# Editing a nanobody against a Snodgrassella cytoplasmic protein

The target is a cytoplasmic protein from Snodgrassella, or possibly one domain of it: MIKDPKIAEEVKDLMFKITNELNESLFKVRDCCPQDEFNAYRRVVGHIMSEMFDFLAPLFHEHPELKPKEWD

The starting binder is a nanobody, numbered sequentially rather than by an antibody scheme: EVQLVESGGGVVQPGGSLRLSCAASGFTLSLYSMYWYRQAAGIERELIAAITSRGRTKYVDSVKGRFTISRDNSENTMYLQMNSLRAEDTGLYYCARALPFFDDIFDDDDVISWGQGTLVTVSS

Predicted starting complex, target first:
Amino acid sequence: MIKDPKIAEEVKDLMFKITNELNESLFKVRDCCPQDEFNAYRRVVGHIMSEMFDFLAPLFHEHPELKPKEWD
Amino acid sequence: EVQLVESGGGVVQPGGSLRLSCAASGFTLSLYSMYWYRQAAGIERELIAAITSRGRTKYVDSVKGRFTISRDNSENTMYLQMNSLRAEDTGLYYCARALPFFDDIFDDDDVISWGQGTLVTVSS
Repeated sequence: MIKDPKIAEEVKDLMFKITNELNESLFKVRDCCPQDEFNAYRRVVGHIMSEMFDFLAPLFHEHPELKPKEWD
Repeated sequence: EVQLVESGGGVVQPGGSLRLSCAASGFTLSLYSMYWYRQAAGIERELIAAITSRGRTKYVDSVKGRFTISRDNSENTMYLQMNSLRAEDTGLYYCARALPFFDDIFDDDDVISWGQGTLVTVSS
């Protein structure tokens, strides 16, 4: 696990930025593409998100001060 | 390591009640969609109840009004309250973790983790 709190914060900030950009991309595909294309894409994004969440949960256990309120 | 552990199964008479628990570890349950499945002998698993990260619930018609899915985020645990049990409710009950997106989508293809199951037997 990342022990340096400054580096842990940088990783957390990057992962949340990625999350926001992926969500924006998902909305575009939902609105502009056929359902089967959206379903395939949202599953890819969902897998990416699940890996990030599984990493961030122990990161926040090690660095509780970095955990946003929305995470609970 | 992600784990889902079901408990609370047992033998009960028709009309009785049981409460199943699904204890989650290795992830924050409230960030994911969580499902309950039922598998009777010789039949494929069927999704019977779901709860989303925002708390929206869905049920199949055969259990609607009798079963209630809920969760306790402080305990990282999901529940299934089963009332008015019938013989056809007999089977293995599995909890499942599903991808964390789109509260209005409930799809078997979204499941990423399974529990091992708890047996419910409804017999007189």

The site is mostly helical. From the binder's CDR1 loop, L31 meets target F53 and W71, and Y32 meets target S50 and D54. In CDR3, L99 and P100 lie along the target from R43 to F53, R97 pairs with target D54, and D107 and D110 pair with target R42 and R43. All structures and changes in binding here are computed, not measured.

## Y32N

Can a small amide replace this tyrosine? Predicted binding is about unchanged. Y32 hydrogen-bonds to target D54 and the S50 backbone, while N32 only grazes target S50, so those bonds seem dispensable here. The starting design stays.

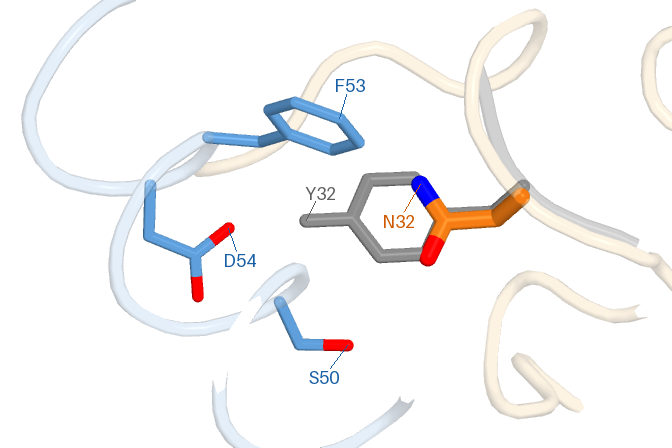
Y32N beside target S50, F53 and D54, with the old side chain gray, the new one orange and target residues blue. Here and below, any dashes link polar atoms that lie close in one sampled model; some don't hold up in repeat predictions, and the text doesn't count them.

## I105L

Does moving a methyl branch matter? This candidate is predicted to bind worse and is dropped. I105 rests against target R42, perhaps in a shape-dependent fit, but the leucine version cannot be placed reliably enough to tell.

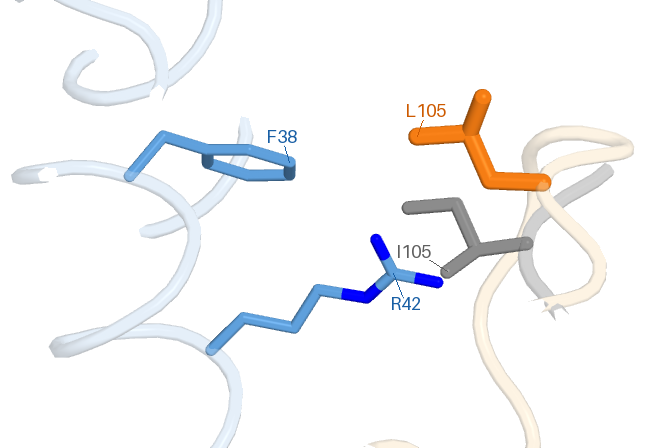
I105L with target F38 and R42.

## L31Y

What does a ring at position 31 bring? The calculation has no real preference, so leucine stays. Tyrosine keeps target F53 and W71 and adds A57, but binder L99 loses target R43, possibly offsetting the addition.

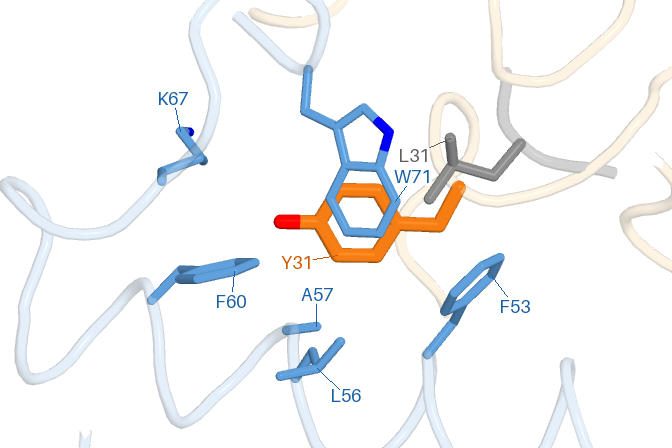
L31Y among target F53, A57 and W71.

## T28I, Y32V and L99Q

How do two branched hydrocarbons and an amide fare together? The calculation disfavors them, and none is kept. Beforehand, T28 skims target A57, Y32 bonds to target S50 and D54, and L99 covers target R43, G46 and H47. The new arrangement is uncertain, and no single edit can be blamed.

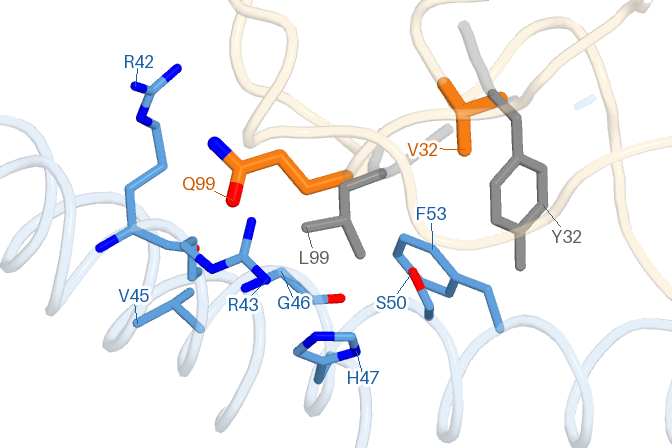
L99Q and Y32V near target R43, G46, H47 and S50.

## T28I

What about T28I alone? Predicted binding is improved, making this the best design so far. Where threonine only skims target A57, isoleucine settles against it. A larger, nonpolar side chain probably suits alanine's methyl group better.

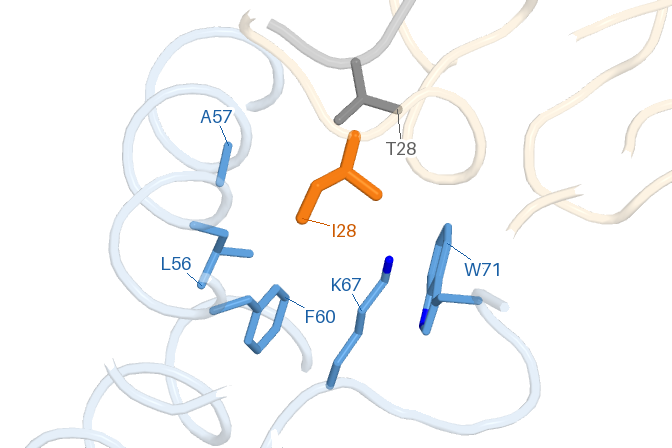
T28I near target A57, F60 and W71.

## S53K, P100N and F102H

What happens with polar replacements in CDR2 and CDR3? The predicted loss is large, and the edits are discarded. Binder S53 has no steady contact, but P100 meets target M49 and F53, and F102 meets target N23 and F27. Losing nonpolar packing is a plausible cause, though the candidate has no dependable structure.

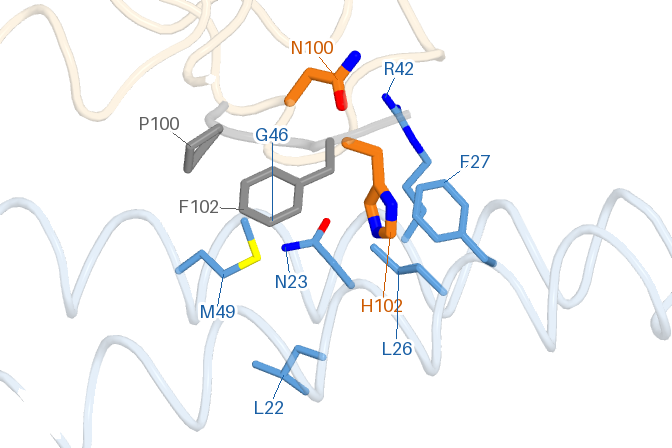
F102H and P100N superimposed on the earlier pose, near target N23, F27 and M49.

## I112L

Does the choice of isomer matter at 112? Predicted binding hardly moves, and isoleucine stays. It brushes target S50, while leucine brushes target H47 and S50, suggesting a peripheral position.

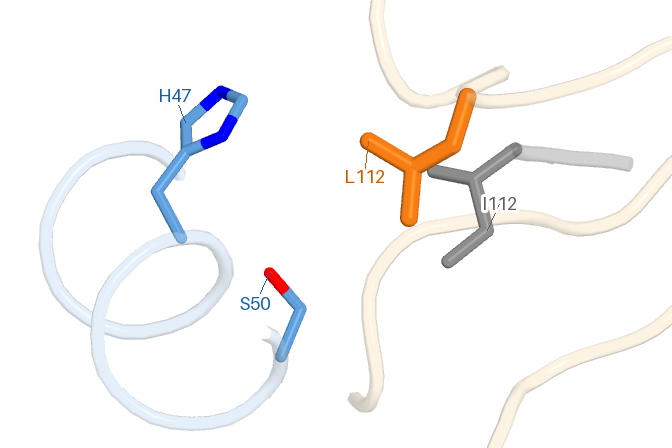
I112L beside target H47 and S50.

## T52S, F101G and F102W

Suppose T52S accompanies removing one ring and enlarging the next? The candidate is more likely to bind, by the model, and all three edits carry forward. Position 52 has no steady contact either way. G101 gives up target L26, R42 and G46, and binder I105 loses target F38. However, where F102 meets target N23 and F27, W102 spans target L26, F27, R30, F38 and R42. The broad indole plausibly suits these hydrophobic groups and arginine stems, though its contribution is not isolated.

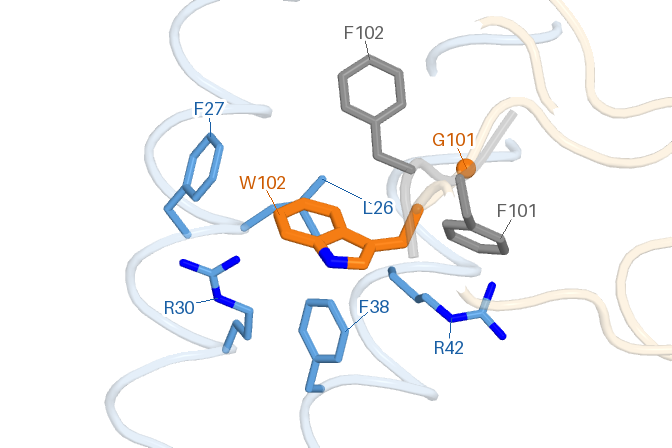
F102W and F101G, with the binders superimposed, near target L26, F27, R30, F38 and R42.

## L29F

What does phenylalanine do at 29? It gives a predicted gain and is kept. Neither side chain steadily touches the target, but binder I28 gains target F60, binder S30 hydrogen-bonds to the target W71 backbone, and binder I105 regains target F38. The effect may be indirect, through loop shape.

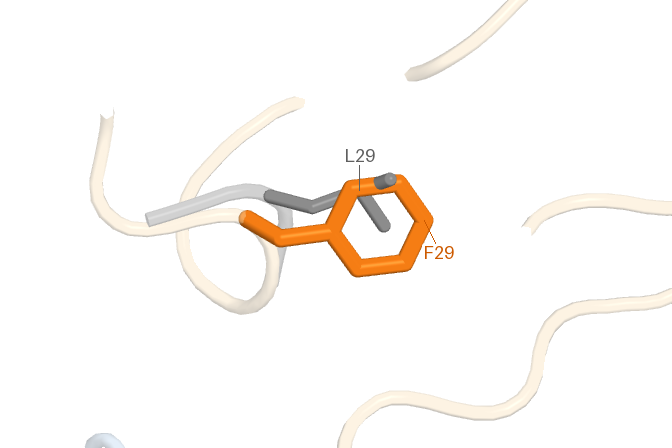
L29F, with no target residue near enough to draw.

## Y32N, P100A and D110L

What if Y32N returns alongside P100A and D110L? Predicted binding is sharply reduced, so the set is dropped. The edits remove tyrosine's bonds to target S50 and D54, proline's ring against target M49, S50 and F53, and the charge paired with target R42 and R43. Since Y32N alone was neutral earlier, suspicion falls on the other two, but no reliable structure confirms this.

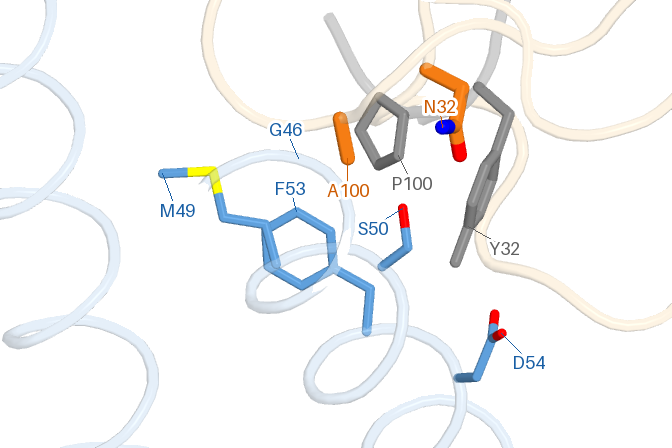
P100A and Y32N near target M49, S50, F53 and D54.

## F106T

How does threonine fare at 106? The candidate is less likely to bind, by the model, and is set aside. Unlike F106, T106 leans on target R42, but binder I105 loses target F38 and R42, and binder D107 loses its salt bridge to target R43. New bonds from binder D108 and D109 to these arginines apparently do not compensate.

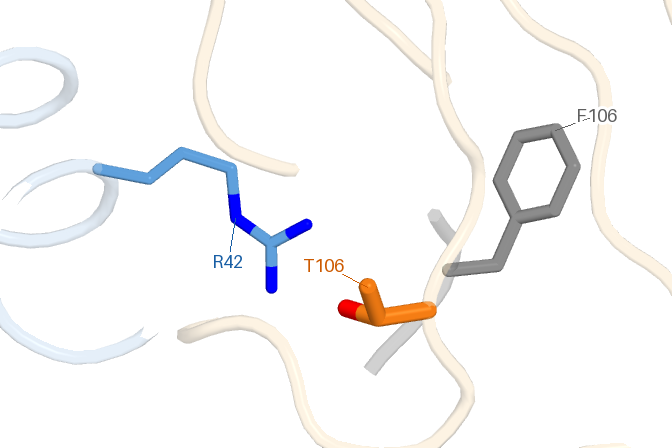
F106T beside target R42.

## F29L, Y32F and L99I

What comes of reverting 29 and making two conservative edits? Predicted binding is about level, and nothing is adopted. F32 keeps target S50 and F53 without tyrosine's hydrogen bonds, and I99 keeps leucine's partners. Binder I28 loses target F60 and binder S30 loses target W71. The contacts do not explain why these losses cost so little.

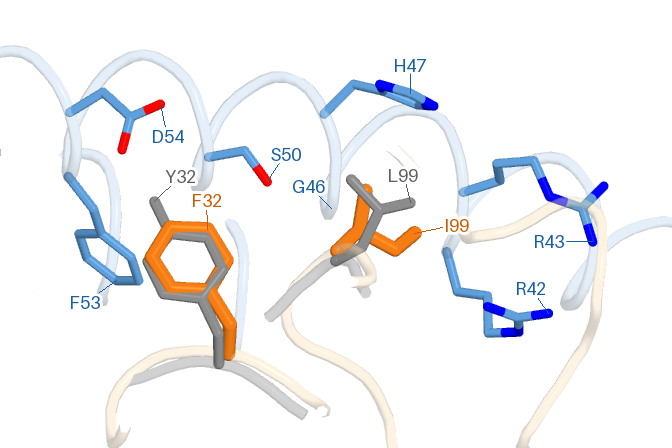
L99I and Y32F near target R43, H47, S50 and F53.

## F106T and I112L

What does F106T do in company with I112L? The calculation finds roughly a tie, leaving the best design so far in place. T106 has no steady partner, and position 112 remains peripheral. Binder I105 again loses its packing, while binder D110 gains a hydrogen bond to target H47, perhaps in compensation.

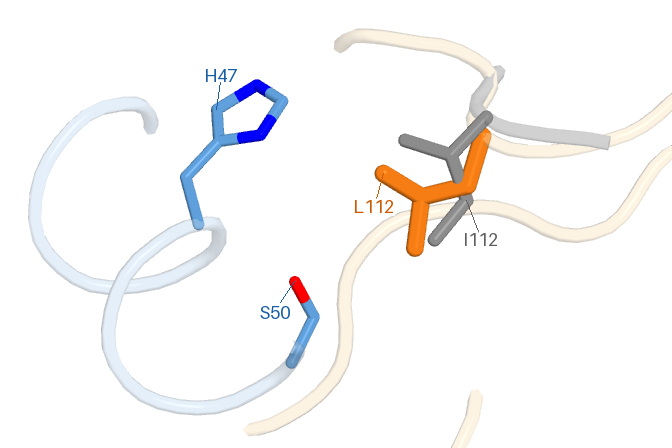
I112L with target H47 and S50.

## P100Q and D107G

Can glutamine and glycine serve at these positions? The pair is predicted to bind far worse and is rejected. Q100 still reaches target M49 and F53 and adds a backbone hydrogen bond with target S50. But G107 forfeits the salt bridge to target R43, and binder Y32 and I105 lose packing. Giving up proline's rigidity while adding glycine may also loosen the loop.

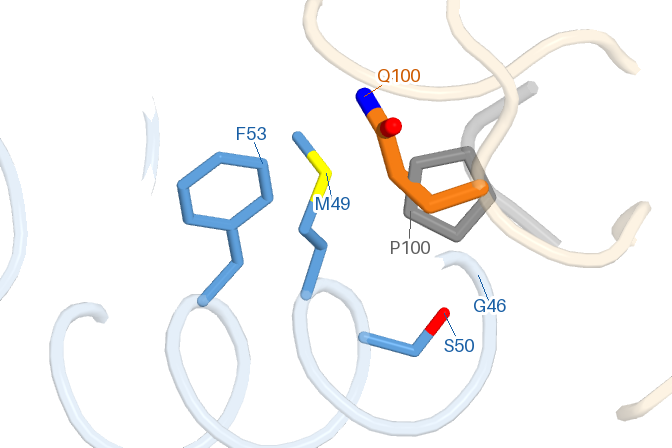
P100Q among target G46, M49, S50 and F53.

## L99Y and W102I

What if 99 becomes aromatic and 102 aliphatic? The calculation strongly disfavors this, and neither edit stays. Y99 keeps target G46 but trades R43 and H47 for S50. I102 keeps target L26 and F27 but loses R30, F38 and R42. Either poorer fit could contribute.

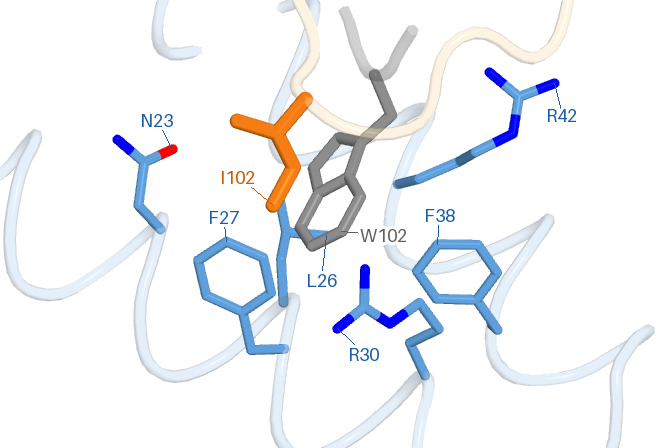
W102I near target L26, F27, R30, F38 and R42.

## L31F

How does phenylalanine compare with leucine at 31? It brings a large predicted loss, so leucine remains. Both meet target F53 and W71, but binder I28 now loses target F60, and binder S30 loses its bond to target W71. Tyrosine was tolerated before those contacts formed, so the cause may be crowding in this version of CDR1 rather than ring size alone.

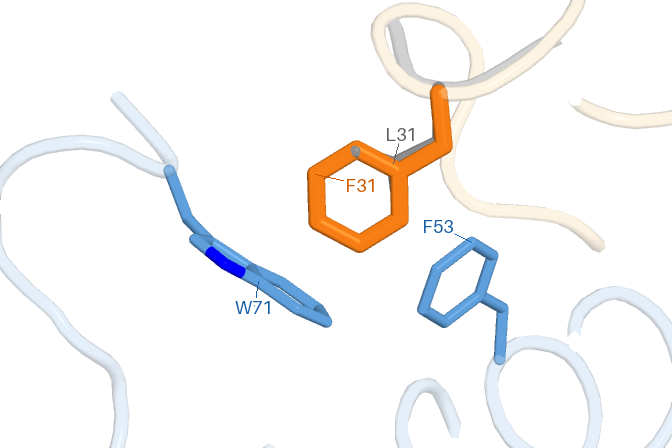
L31F beside target F53 and W71.

## A98G

Does removing a methyl group at 98 matter? Predicted binding is essentially unchanged, and the edit is not adopted. Neither residue has a lasting contact with the target.

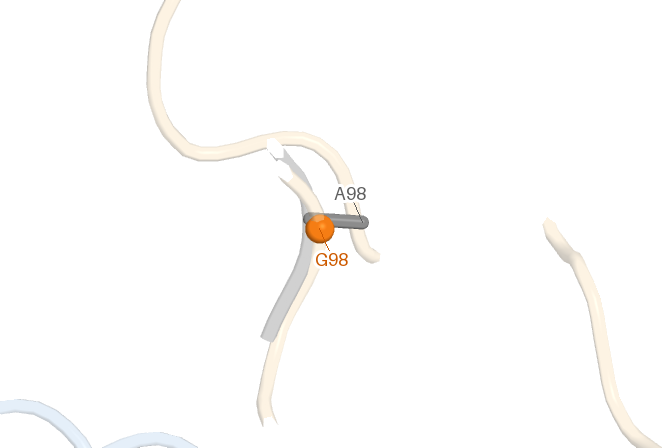
A98G, with no target residue near enough to draw.

## A98G and F106T

And A98G together with F106T? The calculation favors the pair, which becomes the best design so far, although separately one is neutral and the other unfavorable. T106 only grazes target F38, N39 and R42, but binder L99 and P100 gain backbone hydrogen bonds with target R42. Binder I105 loses its packing, and Y32 its bond to target S50. Glycine may let the loop settle differently once the ring at 106 is gone.

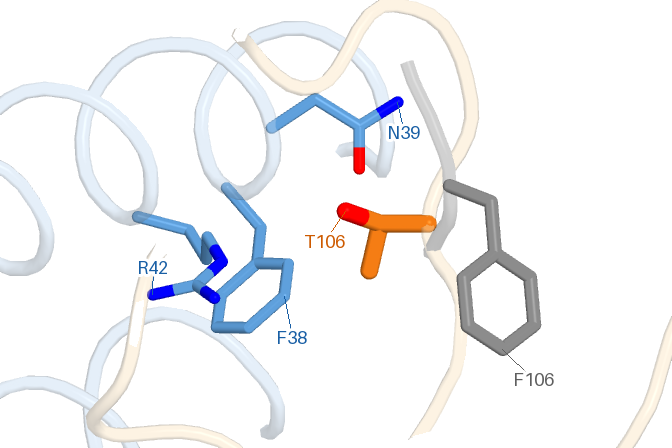
F106T, with the binders superimposed, near target F38, N39 and R42.

## S30F, Y32H and L99V

What follows from enlarging 30 while shrinking 32 and 99? Binding is far less likely, by the model, and the edits are dropped. F30 touches target W71 but lacks serine's hydrogen bond, and H32 retains only a faint contact with target S50. V99 keeps just target G46, and the backbone bonds of binder 99 and 100 with target R42 disappear. Any of these losses may contribute.

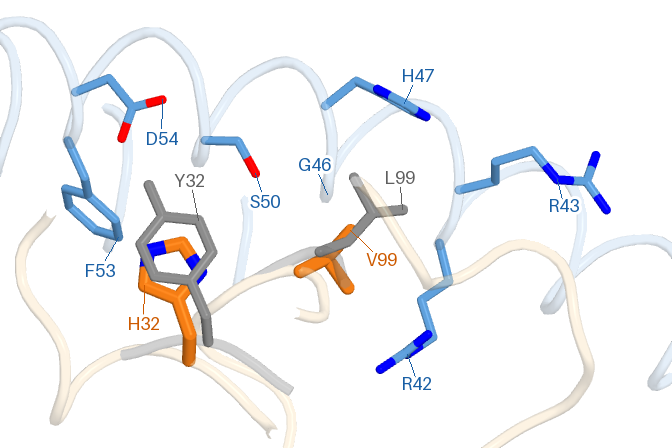
L99V and Y32H near target R42, G46, S50 and D54.

## The overall best design and what the target wants

The best design carries T28I, L29F, T52S, A98G, F101G, F102W and F106T, and is predicted to bind far better than the start, with a confidently modelled interface: EVQLVESGGGVVQPGGSLRLSCAASGFIFSLYSMYWYRQAAGIERELIAAISSRGRTKYVDSVKGRFTISRDNSENTMYLQMNSLRAEDTGLYYCARGLPGWDDITDDDDVISWGQGTLVTVSS

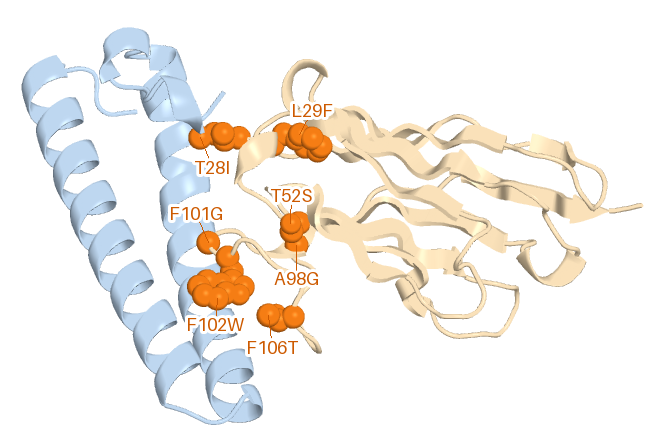
The final complex, with the target pale blue, the binder pale orange and side chains that differ from the start as orange spheres.

The predictions favor nonpolar coverage at both ends of the site. Binder I28 and L31 cover target F53, A57, F60 and W71, while a broad tryptophan at 102, introduced alongside G101, covers target L26, F27, R30, F38 and R42. Between them, the favored designs keep leucine at 99 and proline at 100 against the helix. Position 32 carries a ring whose hydrogen bonds appear optional.

The favored charges are complementary, with binder R97 facing target D54 and the binder's aspartates at 108 to 110 facing target R42, R43 and H47. Binder F29 and the pairing of G98 with T106 seem to help through loop shape.

The predictions argue against phenylalanine at 31, leucine at 105 and T106 alone, at least in the backgrounds tried. They also argue against replacing P100, shrinking the ring at 102, removing the loop's acids, or putting glutamine, tyrosine or valine at 99, though that evidence comes only from combined edits.